Mutating a minibinder against a VOC family protein

The target is a VOC family protein from Hyphomicrobiales.

Target sequence: MTTEQTTTEPRLKQIFNLGVKAPDVAAESTFFAAFNPDRTFYMDRSRSASGPKKVPAVEFNGVKFFFFSSLAYDADLSEPHPGGISHVAFMVDDLDELVAHLSRQGIEPFKGPYSVDIGELGRRKVVFYRSPNGTILEPQELLK

Starting binder sequence: MTDVEIQRAQQRLVPPIRAAMKRLKKSGDPAERERLKAELRPLAAEVDRLDDMLPDDAEQSPGDEDVEEYRRLIR

All structures and binding outcomes here are computed predictions, and none comes from a measurement.

1. What does S61→T do in the binder's loop? Predicted affinity stays about the same. Serine rests against target A72, while the branched threonine only grazes target A72 and Y114, and binder D56 loses a backbone hydrogen bond to target R45. The starting design remains the reference, the best design so far and the base for each new step.

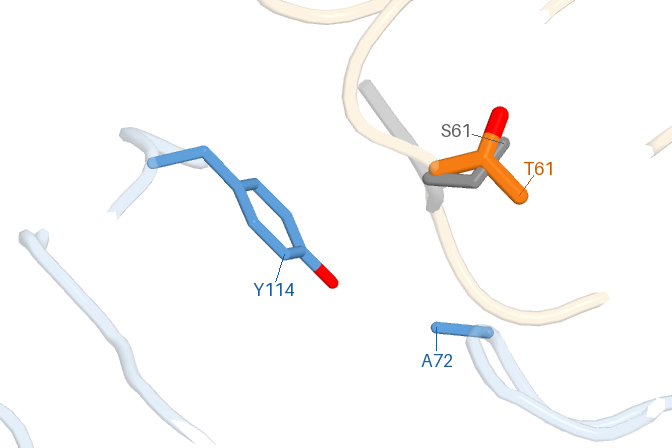
S61→T near target A72 and Y114, with the old side chain gray, the new one orange and target residues blue. Only one of the repeated predictions is pictured each time, with dashes for its possible hydrogen bonds; the description keeps to bonds found in a majority of the models.

2. How do E65→A and V67→A in helix 3 fare? Predicted affinity is higher, and this design becomes the reference. E65 lay against target S115, close to the negative D117, whereas alanine only brushes target Y114 and S115. Position 67 gives up a faint contact with target S48. Relief of charge repulsion is a plausible cause, although binder E68 now approaches target D117 and the two mutations are not tested separately.

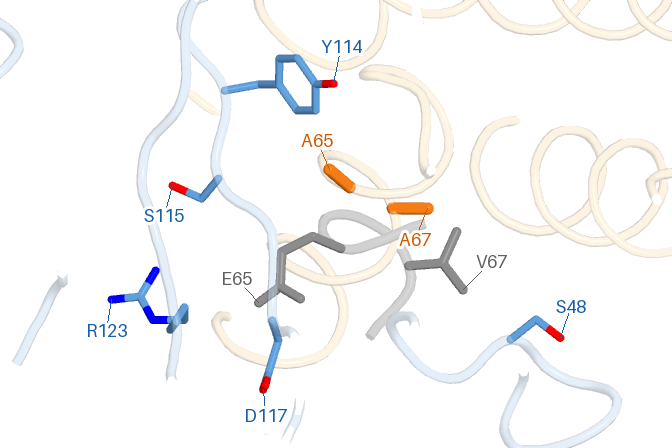
E65→A and V67→A with target S48, Y114, S115, D117 and R123.

3. What about R18→Q in helix 1 with D64→E in helix 3? The pair leaves predicted affinity essentially unchanged and is not kept. Glutamine loses arginine's light touch on target P113 and Y114. The longer acid at 64 still skims target S46 but no longer R45, so only marginal contacts change.

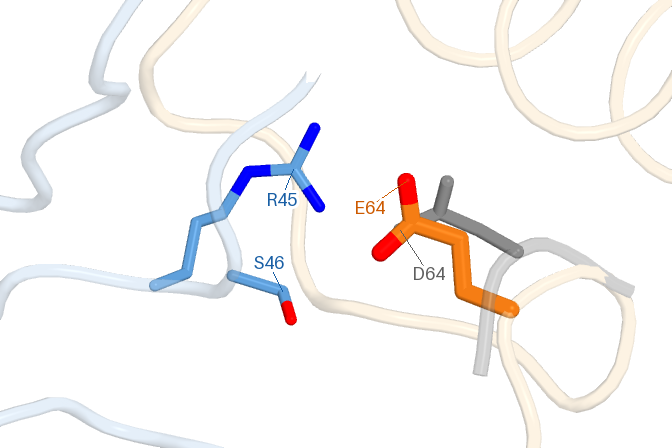
D64→E beside target R45 and S46.

4. What follows from R8→L in helix 1 and S61→W in the loop? Predicted affinity is lower, so the reference stands. Both hydrophobic side chains turn glancing contacts into closer ones, leucine with target A75 and tryptophan with target A72. These contacts do not explain the decline.

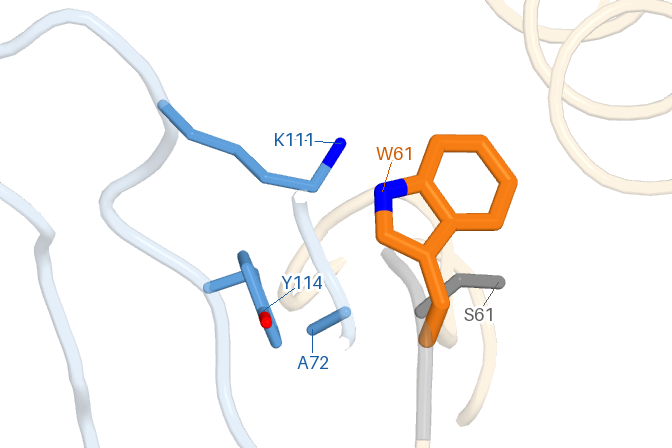
S61→W among target A72, K111 and Y114.

5. Do Q7→R in helix 1 and D51→N in helix 2 change the picture? Predicted affinity holds level, and neither is retained. Arginine keeps a hydrogen bond to the target's L71 backbone and trades one to A75 for bonds to S70. Neutral N51 keeps its backbone bond to target K53 but loses the salt bridges to R45 and K53. Gains and losses may cancel.

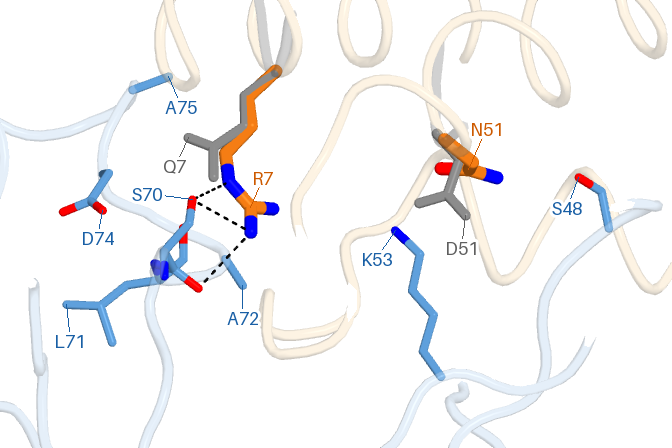
Q7→R and D51→N with target K53, S70, L71, A72 and A75.

6. What happens with E68→V in helix 3? There is no real change in predicted affinity, and the reference stays. Valine removes a negative charge near target D117 and makes only slight contact with target S48. That particular repulsion seems to cost little.

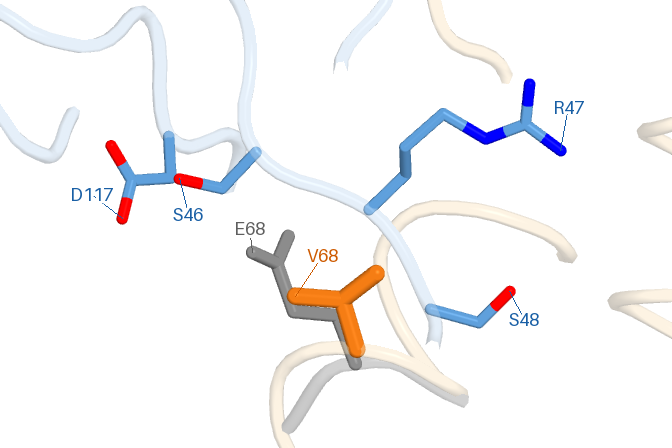
E68→V near target S46, R47, S48 and D117.

7. How does the binder respond to R8→Y in helix 1 and R72→E in helix 3? Its predicted affinity is lower, and both are dropped. Tyrosine loses a faint contact with target A75. Reversing the charge at 72 removes a salt bridge to target D117, along with an unfavorable approach to target R123. The lost bridge is a likely contributor, though the step does not isolate it.

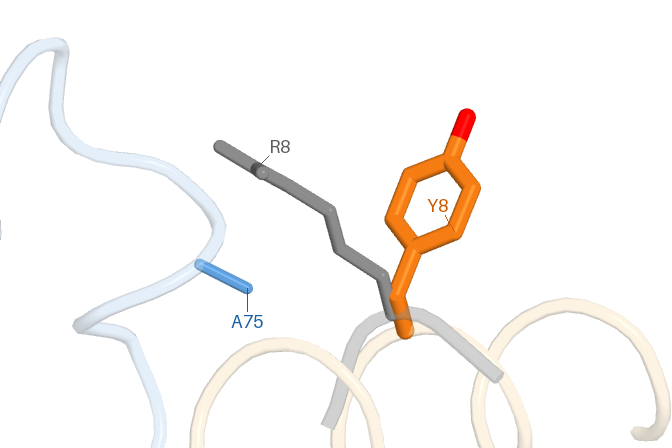
R8→Y beside target A75.

8. What comes of Q7→E in helix 1 with P55→N in the loop? Predicted affinity is much lower, leaving the reference in place. Glutamine donated hydrogen bonds to the target backbone at L71 and A75, which a charged glutamate cannot do. Proline sat against target S69, where asparagine makes only passing contact. Lost bonds and a less rigid loop could both matter.

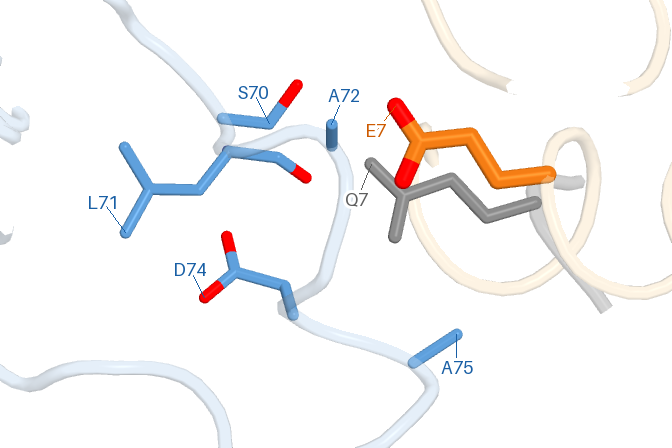
Q7→E with target S70, L71, A72, D74 and A75.

9. What if E59→K in the loop accompanies D64→G in helix 3? The result is far lower predicted affinity, and the pair is discarded. E59 nestled against target F68, L71 and A72 and hydrogen-bonded to S70, A72 and H87, while D64 hardly met the target. The mutant cannot be placed reliably, so its contacts are unknown. Disrupting E59's network may outweigh any attraction between lysine and the nearby target E138, and glycine may also loosen the helix.

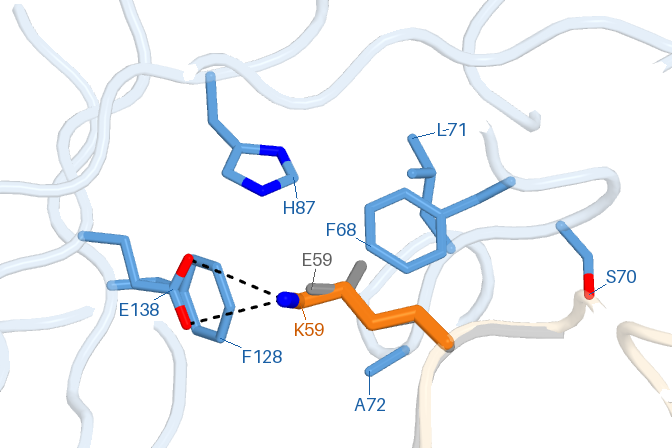
E59→K among target F68, L71, A72, H87 and E138.

10. Where do D56→N in the loop and E68→R in helix 3 lead? They give lower predicted affinity and are not carried forward. Asparagine preserves the contact with target K53 and adds a backbone hydrogen bond to K54. Arginine removes the like charge near target D117 but finds no stable partner. Nothing in these contacts clearly accounts for the loss.

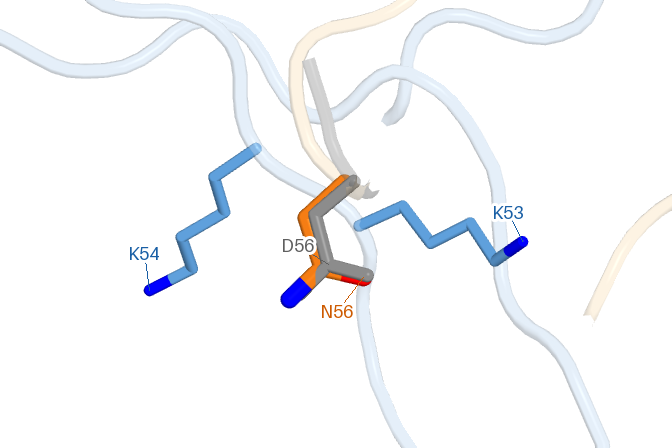
D56→N beside target K53 and K54.

11. What is the effect of P62→D and E68→D, both in helix 3? Predicted affinity is comparable to that of the reference, which stays. Proline lay against target K111 and Y114, and aspartate keeps the Y114 contact while forming a salt bridge with K111. The shorter acid at 68 leaves target D117 and grazes S46 and R47. A new salt bridge does not guarantee a net gain.

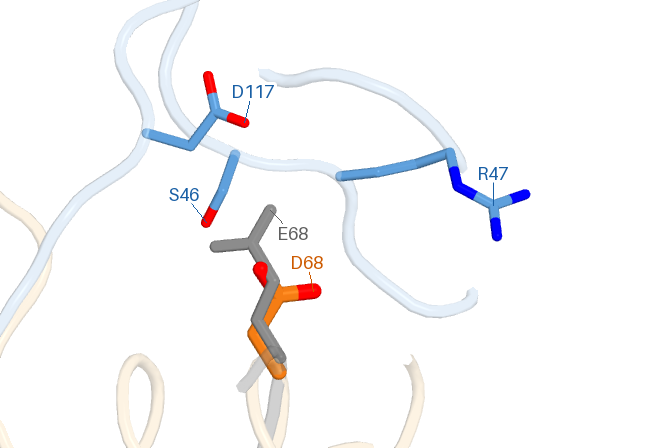
E68→D near target S46, R47 and D117.

12. How about D3→Y in helix 1 with R72→S in helix 3? Predicted affinity comes out lower, so neither is adopted. Tyrosine swaps a hydrogen bond to target S70 for one to K21 and leans on target D74, which binder V4 stops contacting. Serine loses the salt bridge to target D117. As in step 7, replacing R72 accompanies a decline, which suggests that the arginine is useful.

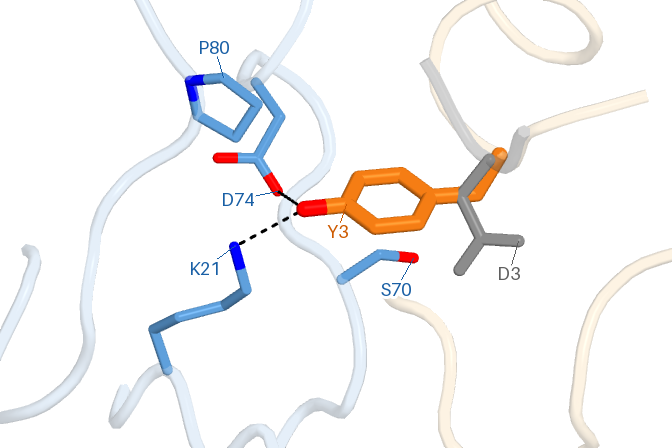
D3→Y with target K21, S70, D74 and P80.

13. What do D56→Y in the loop and D64→P in helix 3 bring? Predicted affinity is sharply lower, and the reference is unchanged. D56 rested on target K53, and D64 lightly touched target R45 and S46. No trustworthy binding arrangement emerges for the mutant. Proline could distort the helix, or the bulky tyrosine could crowd the loop.

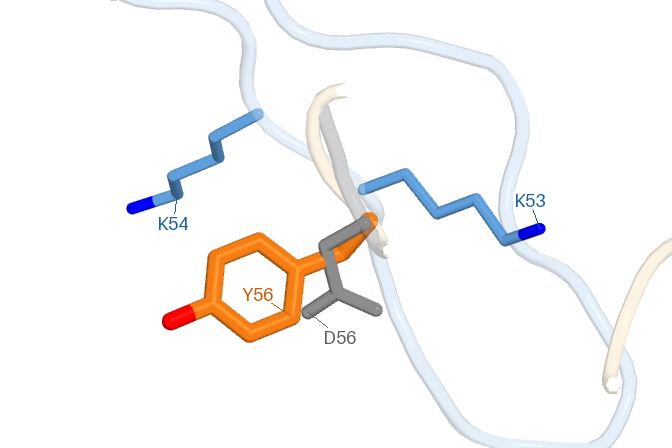
D56→Y beside target K53 and K54.

14. How do D51→E in helix 2 and D57→T in the loop compare with the reference? Predicted affinity is about equal, and they are set aside. Glutamate maintains the salt bridges to target R45 and K53. Threonine loses contact with target V55 but still meets V25 and hydrogen-bonds to S69. Both appear to preserve the chemistry that counts.

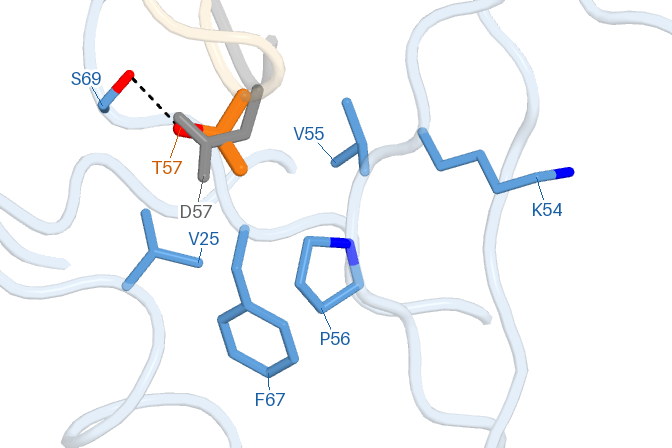
D57→T among target V25, V55, F67 and S69.

15. What does Q11→D do in helix 1? It yields higher predicted affinity and joins the reference. Glutamine scarcely reached target K111, whereas aspartate forms a salt bridge with it. This lone mutation earns the credit, and the bridge probably outweighs both the nearby negative charge of target D76 and binder V4's lost contact with target D74.

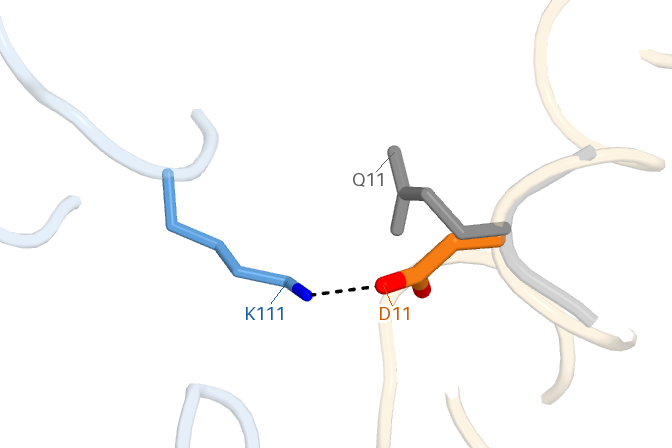
Q11→D beside target K111.

16. What happens when the loop takes L54→F and E59→R? Predicted affinity is far lower, and both are rejected. The binder shifts on the target. Arginine loses E59's contacts around target F68 to A72 and H87, gaining a backbone bond to R45 but sitting near the positive R45 and K53. Position 54 exchanges a slight contact with target K53 for one with S70. Together with step 9, this suggests that a long positive side chain suits position 59 poorly.

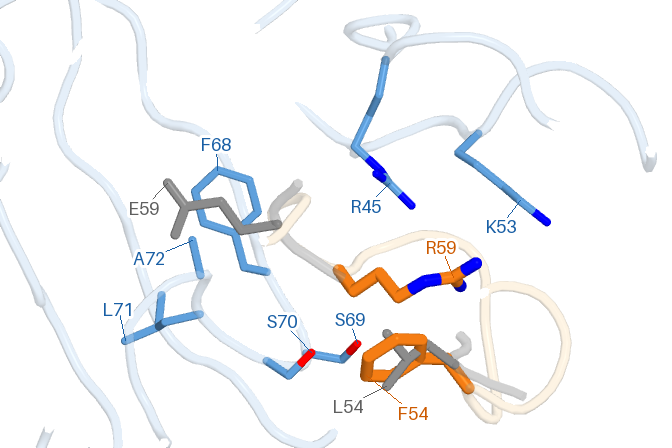
E59→R and L54→F with target R45, K53, F68, S70, L71 and A72.

17. How does D57→W in the loop turn out? Predicted affinity is lower, so aspartate stays. Tryptophan keeps the contact with target V25 and the backbone pairing with S69, and newly reaches K54 and P56. However, the side-chain hydrogen bond to target S69 disappears, as does binder P55's contact there. Threonine kept that bond and was tolerated, so a small polar side chain seems preferable.

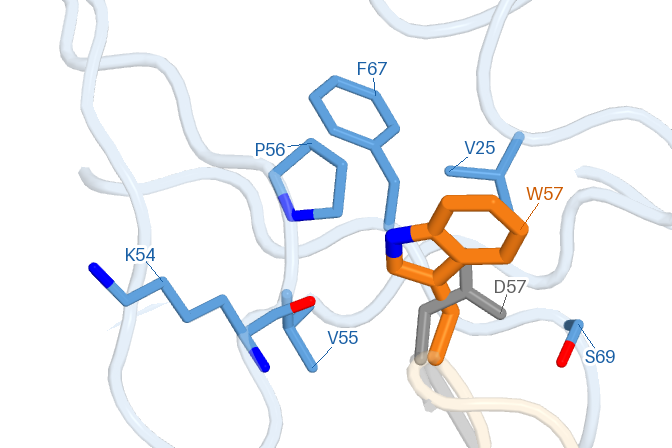
D57→W among target V25, K54, V55, P56 and S69.

18. What results from S61→T in the loop with D64→E in helix 3? Predicted affinity is higher, making this the reference. Threonine, like serine, only skims target A72 and Y114. D64 had by now formed a salt bridge with target R45, which glutamate keeps while reaching S46 for a hydrogen bond. Binder D52 also gains a bridge to target K53. Neither mutation brought a gain in steps 1 and 3, so the benefit may depend on their pairing or on the changed background.

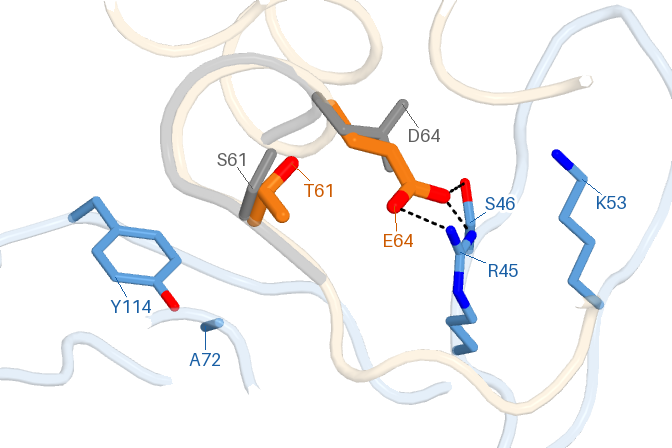
D64→E and S61→T with target R45, S46, K53, A72 and Y114.

The best design carries Q11→D, S61→T, D64→E, E65→A and V67→A. Its predicted affinity is much higher than the starting design's, and its interface is modelled with confidence.

Final binder sequence: MTDVEIQRAQDRLVPPIRAAMKRLKKSGDPAERERLKAELRPLAAEVDRLDDMLPDDAEQTPGEADAEEYRRLIR

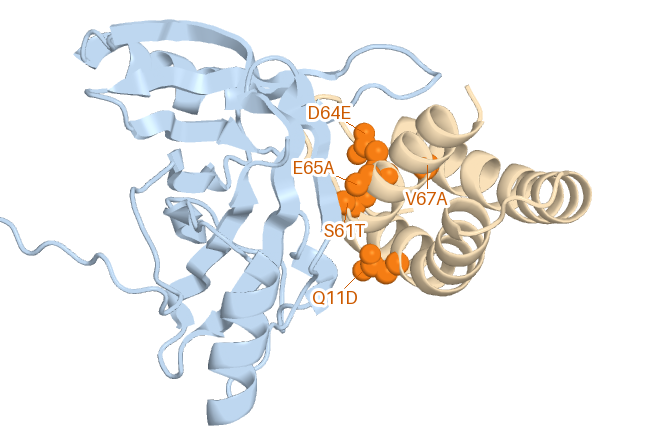
The whole final complex, with the target pale blue, the binder pale orange and side chains that differ from the start as orange spheres.

The predictions favor a binder loop that lies along target F68 to A72, with P55 against target S69, a small hydrogen-bonding residue at 57, and glutamate at 59 reaching target H87. Around it, they favor acids facing the target's positive residues: binder 11 toward K111, 51 toward R45 and K53, and 64 toward R45. They also favor a hydrogen-bond donor at binder position 7, the alanine pair at 65 and 67, and arginine at 72 opposite target D117.

The predictions argue against tryptophan at binder position 57. Less certainly, because the evidence comes from paired mutations, they also argue against a positive charge at 59, an acid at 7, glycine or proline at 64, and giving up R72.